Interviewer: The target is a transcriptional regulator from Endozoicomonas, possibly a single domain of it.

Target sequence: MQALKRAIEICGGQRKLGEKLTPPVKQQSISDWIERGNIPPKRVRQIEAATDGQVTRHELDPELYPEES

Starting binder sequence: SPPRRLARAVARRAPSAAKDILEAAEEFEAEIEEIGGGEGEAEEAEVTEEALAYVEQQLRKAGLEDLVRRLEEGLRTPREKKAFLRELAREFRQ

Designer: All structures and outcomes here are computed, and none comes from a binding measurement.

Interviewer: The first trial is Gln57Lys, in the binder's third helix. What happens?

Designer: It is predicted to bind more tightly than the starting design. Gln57 makes a hydrogen bond to the target's Glu63. Lysine rests against that glutamate instead and forms a salt bridge with the target's Asp61, so a positive charge probably suits this acidic loop. Elsewhere, the binder's Gln58 gains a hydrogen bond to the target's Asn38, while the binder's Asp20 stops packing against the target's Arg36. This design becomes the reference, the one to build on and compare with.

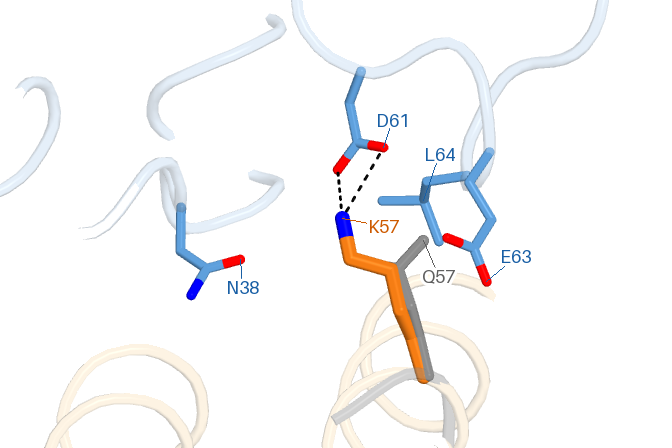
Gln57Lys, with the old side chain in gray, the new one in orange, and the target's Asn38, Asp61, Glu63 and Leu64 in blue. Here and below, any dashes link polar atoms that lie close in one sampled model; the description keeps to bonds found in a majority of the models.

Interviewer: What about Asp20Val, in the second helix?

Designer: Binding is predicted to be much weaker. Aspartate forms a salt bridge with the target's Arg36 and both touches and hydrogen-bonds to its Asn38. Valine, with no charge or polar group, only grazes Arg36, and the binder's Lys19 loses its packing against that arginine too. The site appears to need a polar partner, so Asp20 stays.

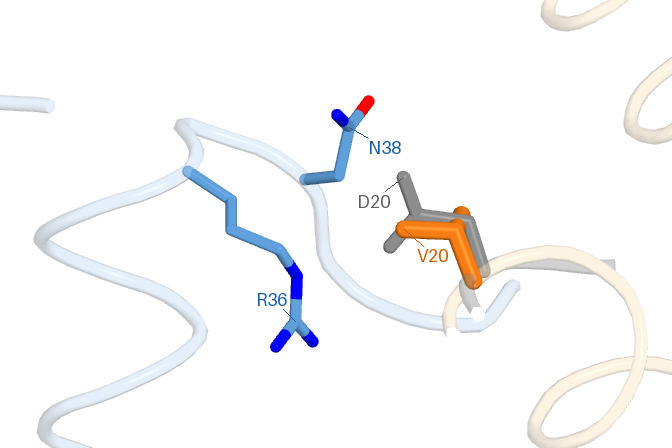
Asp20Val beside the target's Arg36 and Asn38.

Interviewer: And Gln58Asp, in the third helix?

Designer: That variant is predicted to bind far more weakly. Glutamine hydrogen-bonds to the target's Asn38, but with aspartate the binder cannot be placed reliably, so there are no new contacts to interpret. Aspartate is shorter, is negatively charged and normally cannot donate a hydrogen bond, and any of these might matter. The reference keeps Gln58.

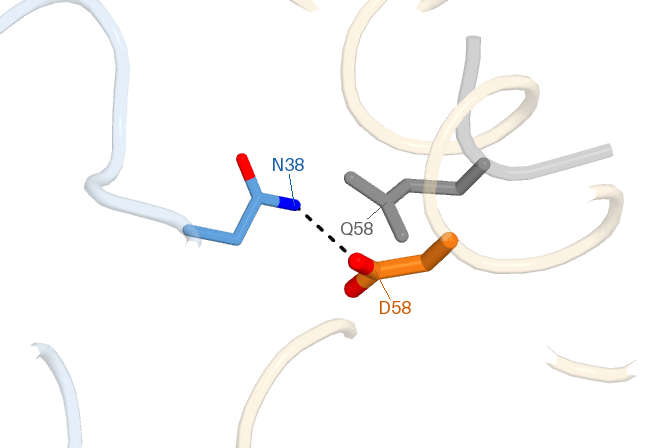
Gln58Asp with the target's Asn38.

Interviewer: How does Glu50Asp, on the same helix, fare?

Designer: It is predicted to bind more weakly. Glu50 lies against the target's Pro41, Arg45 and Tyr65, with a salt bridge to the arginine and a hydrogen bond to the tyrosine. Aspartate keeps both polar links but packs only against Tyr65. The binder's Tyr54 also trades contact with the target's Leu64 for Ile39 and Pro40. Glutamate's extra carbon seems to provide useful packing, and the change is dropped.

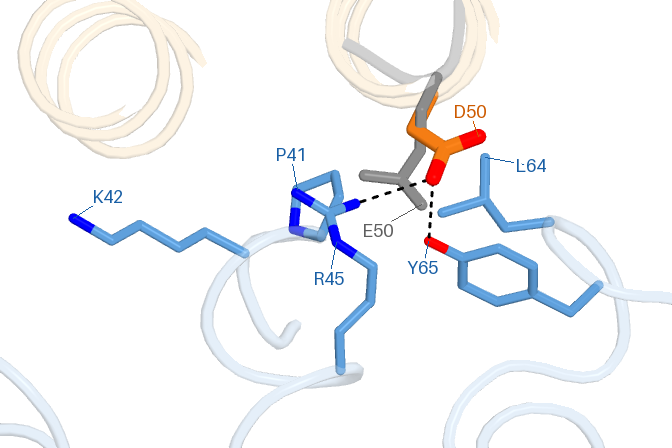
Glu50Asp among the target's Pro41, Lys42, Arg45, Leu64 and Tyr65.

Interviewer: What does Glu31Tyr do in the second helix?

Designer: The prediction is for much weaker binding. Glu31 leans on the target's Lys42 and pairs with the charge of its Arg45. With tyrosine, no trustworthy arrangement of the complex emerges. A bulky, neutral ring is presumably a poor substitute for an acid beside these positive side chains, so the reference stands.

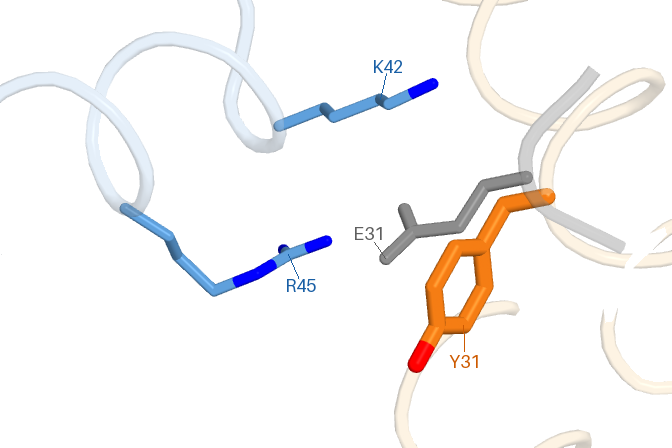
Glu31Tyr near the target's Lys42 and Arg45.

Interviewer: And Glu31Thr, at the same position?

Designer: This too is predicted to bind far more weakly than the reference. Threonine hardly reaches the target's Lys42 or Arg45, and the salt bridge is gone. The binder's Glu34 picks up a bridge to Lys42, evidently without making up the loss. A small neutral residue and a large one both do badly, which points to the missing charge. Glu31 remains.

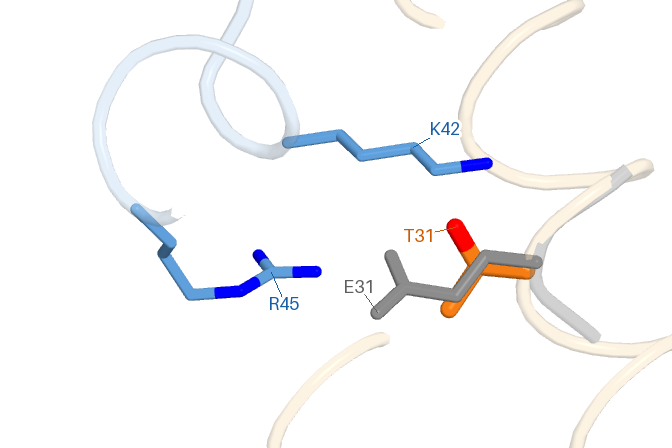
Glu31Thr with the target's Lys42 and Arg45.

Interviewer: What is the result of Glu50Ile?

Designer: Much weaker binding is predicted. Isoleucine still sits against the target's Pro41 and Tyr65, but it loses contact with Arg45, including the salt bridge, and cannot hydrogen-bond to Tyr65. Taken with the aspartate result, this suggests that the acidic group matters most and the packing adds to it. Glutamate supplies both and is retained.

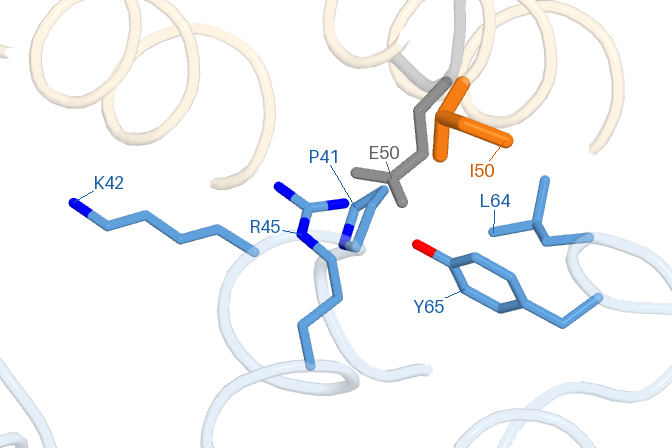
Glu50Ile among the target's Pro41, Lys42, Arg45, Leu64 and Tyr65.

Interviewer: How about Glu31Asp?

Designer: It is predicted to bind more weakly, though the loss is smaller than with tyrosine or threonine. Like glutamate, aspartate touches the target's Lys42 and bridges to its Arg45, and the binder's Tyr54 even gains contact with the target's Ile39. The contacts therefore don't explain the decline. Perhaps the longer glutamate makes the same bridge with better geometry. We stay with Glu31.

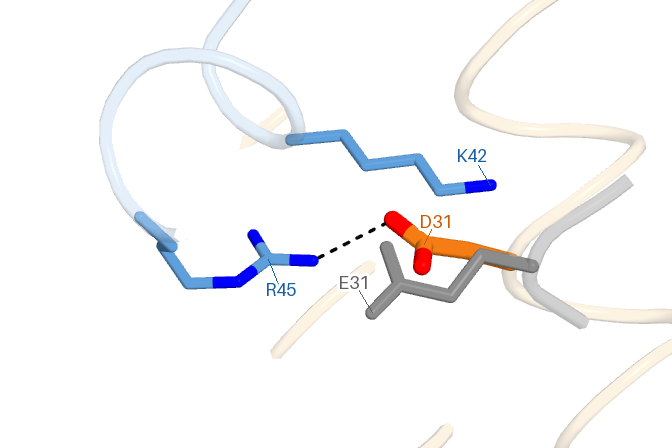
Glu31Asp beside the target's Lys42 and Arg45.

Interviewer: What comes of Ala53Gly, in the third helix?

Designer: Tighter binding is predicted. Alanine only brushes the target's Leu64, and so does glycine, so the contacts offer no explanation. Glycine usually makes a helix less stable, though removing a methyl group might let the neighboring side chains settle differently. That is only a guess. The reference now carries both Lys57 and Gly53.

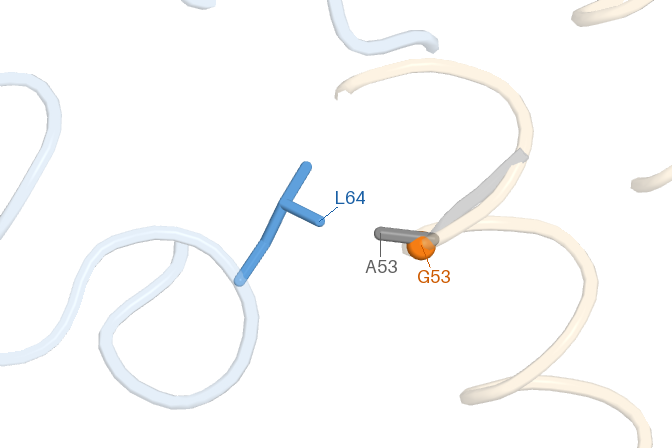
Ala53Gly next to the target's Leu64.

Interviewer: What happens with Glu27Arg, in the second helix?

Designer: The binder is predicted to bind far more weakly. Glu27 packs against the target's Lys42 and forms salt bridges with both that lysine and Arg43. The arginine variant has no dependable binding position. Putting a long, positive side chain opposite positive ones probably turns attraction into repulsion, and the change is not kept.

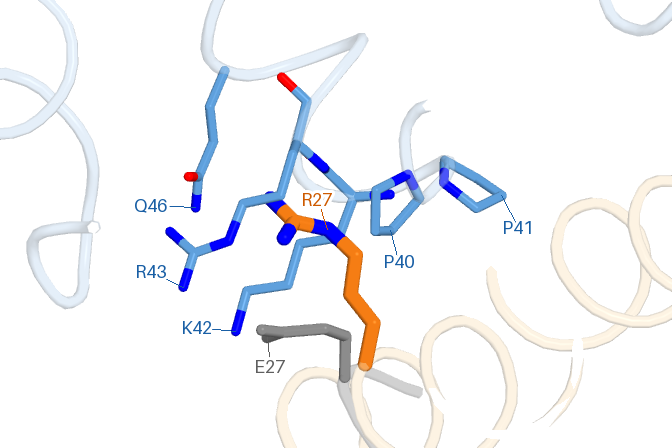
Glu27Arg laid onto the earlier design's pose, with the target's Pro40, Pro41, Lys42, Arg43 and Gln46.

Interviewer: And Tyr54Trp, in the third helix?

Designer: Predicted binding becomes much weaker. In the reference, the tyrosine ring nestles against the target's Ile39, Pro41 and Leu64, a nonpolar patch. With tryptophan, it is uncertain how the proteins would fit together. Its larger double ring may not match the shape of that patch, despite being aromatic. Tyr54 stays.

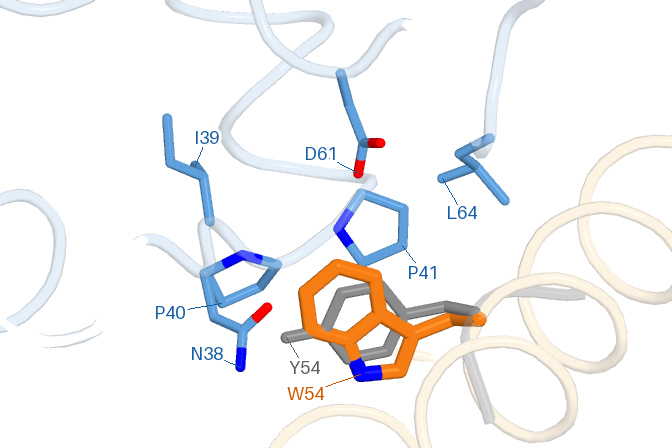
Tyr54Trp with the target's Asn38, Ile39, Pro40, Pro41, Asp61 and Leu64.

Interviewer: What does Ala24Phe do in the second helix?

Designer: It is predicted to bind much more weakly. Alanine makes only glancing contact with the target's Pro40 and Pro41. Phenylalanine does pack against Pro41, but other contacts shift. The binder's Glu27 stops packing against the target's Lys42, and the binder's Lys61 loses its hydrogen bond to the target's Asn38. The binder's Tyr54 leaves the target's Leu64, and now touches and hydrogen-bonds to Asn38. The added bulk seems to disturb the surrounding fit, so alanine is kept.

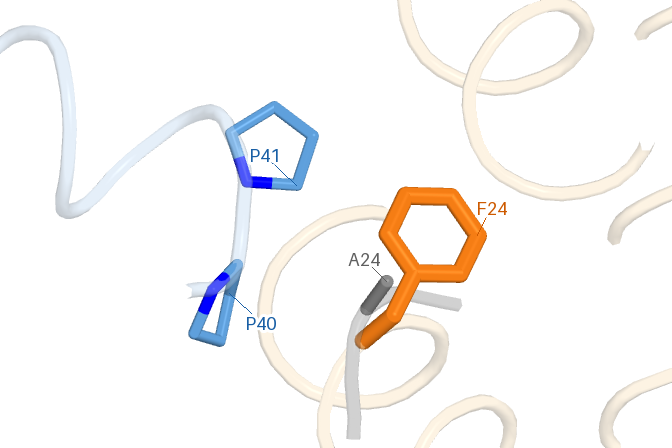
Ala24Phe beside the target's Pro40 and Pro41.

Interviewer: How does Tyr54Met compare with the reference?

Designer: Far weaker binding is the prediction. Where tyrosine covers the target's Ile39, Pro41 and Leu64, methionine leaves the binder's placement in doubt. Since neither this flexible chain nor tryptophan can stand in, being hydrophobic is apparently not enough. Tyrosine's size and shape, or perhaps its hydroxyl, seem to matter, and it remains in place.

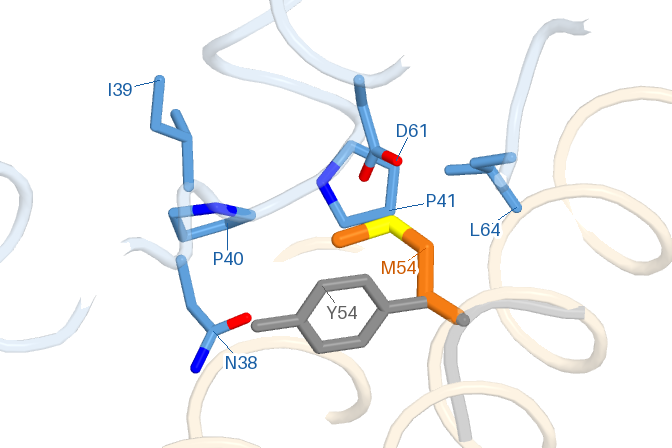
Tyr54Met laid onto the earlier design's pose, with the target's Asn38, Ile39, Pro40, Pro41, Asp61 and Leu64.

Interviewer: What about Lys57Arg?

Designer: That design is predicted to bind much more weakly. Lysine bridges to the target's Asp61 and rests against its Glu63. Arginine keeps both contacts and adds a salt bridge to Glu63, so the contacts don't account for the loss. Its broader tip might fit less comfortably, but the safer lesson is that an extra salt bridge doesn't guarantee a better design. Lys57 is retained.

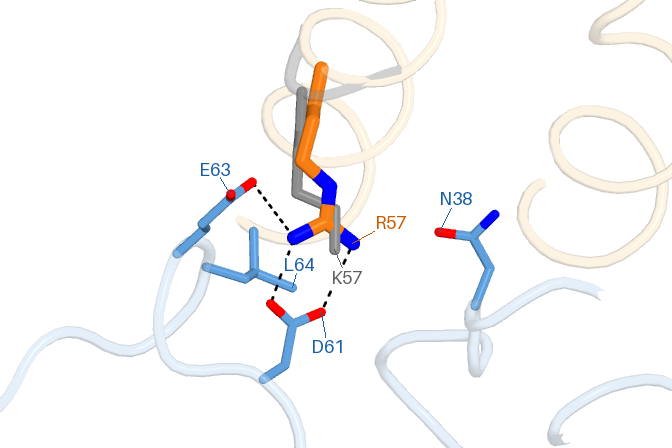
Lys57Arg with the target's Asn38, Asp61, Glu63 and Leu64.

Interviewer: And Glu27Asp?

Designer: This one is predicted to bind more tightly. Aspartate keeps the packing against the target's Lys42 and the salt bridge to its Arg43, while giving up the bridge to Lys42. The binder's Tyr54 also gains contact with the target's Pro40. The shorter acid may let the surfaces settle together better while preserving the negative charge that arginine reversed. Asp27 joins Lys57 and Gly53 in the reference.

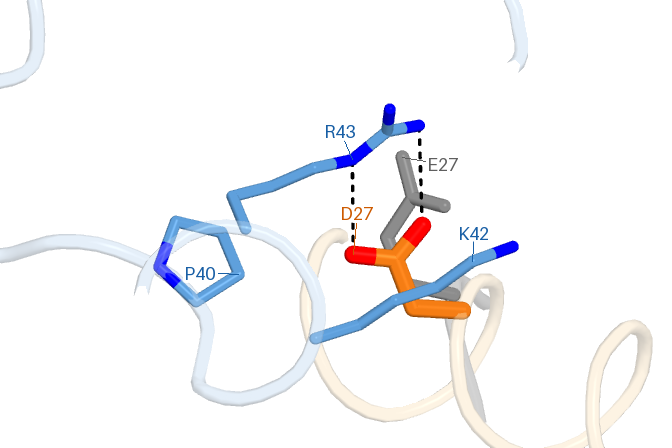
Glu27Asp near the target's Pro40, Lys42 and Arg43.

Interviewer: What is the effect of Glu23Ser, in the second helix?

Designer: Binding is predicted to be far weaker. Glu23 hydrogen-bonds to the target's Trp33, bridges to its Arg36 and lies against its Pro40, whereas serine holds no lasting contact. Nearby, the binder's Lys19 and Asp20 lose their packing against the target's Arg36 and Asn38 respectively, and the binder's Asp27 loses its bridge to the target's Arg43. A new hydrogen bond from the binder's Tyr54 to Asn38 doesn't compensate. Glutamate seems to anchor this stretch of helix, and it stays.

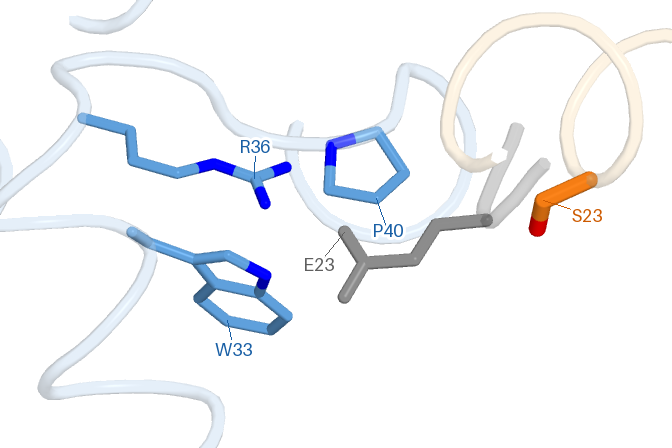
Glu23Ser with the target's Trp33, Arg36 and Pro40.

Interviewer: Which design is best overall?

Designer: The one combining Gln57Lys, Ala53Gly and Glu27Asp. It is predicted to bind much more tightly than the starting design, and its interface is modelled with confidence.

Its sequence is: SPPRRLARAVARRAPSAAKDILEAAEDFEAEIEEIGGGEGEAEEAEVTEEALGYVEKQLRKAGLEDLVRRLEEGLRTPREKKAFLRELAREFRQ

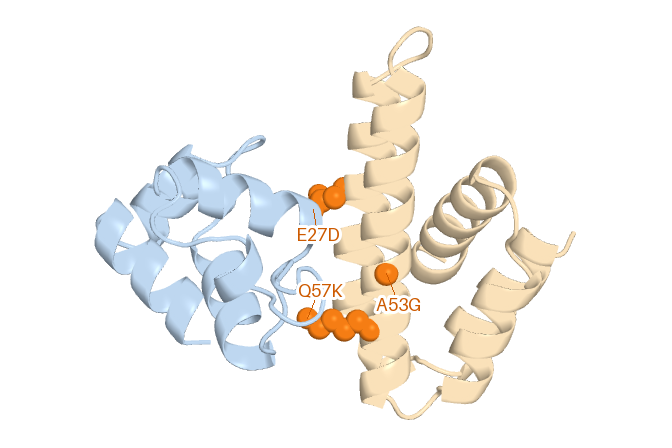
The whole final complex, with the target in pale blue, the binder in pale orange, and the side chains that differ from the start as orange spheres.

Interviewer: So what does this target want from a binder?

Designer: The predictions favor a row of acids on the binder's second helix, facing the target's positive side chains: Asp20 and Glu23 toward Arg36, Asp27 toward Arg43, and Glu31 toward Arg45. Glu50, on the third helix, also meets Arg45. Length matters, with aspartate preferred at 27 and glutamate at 31 and 50.

On the third helix, they also favor Tyr54 against the target's Ile39, Pro40, Pro41 and Leu64, and Lys57 opposite its Asp61 and Glu63. The binder's Gln58 and Lys61 hydrogen-bond to the target's Asn38, though Lys61 is untested. Small residues do best at binder positions 24 and 53, alanine and glycine respectively.

The predictions argue against neutralizing or reversing the binder's interface acids, putting aspartate at 58, or adding bulk at 24. Even similar side chains, such as tryptophan for Tyr54 or arginine for Lys57, are predicted to weaken binding sharply.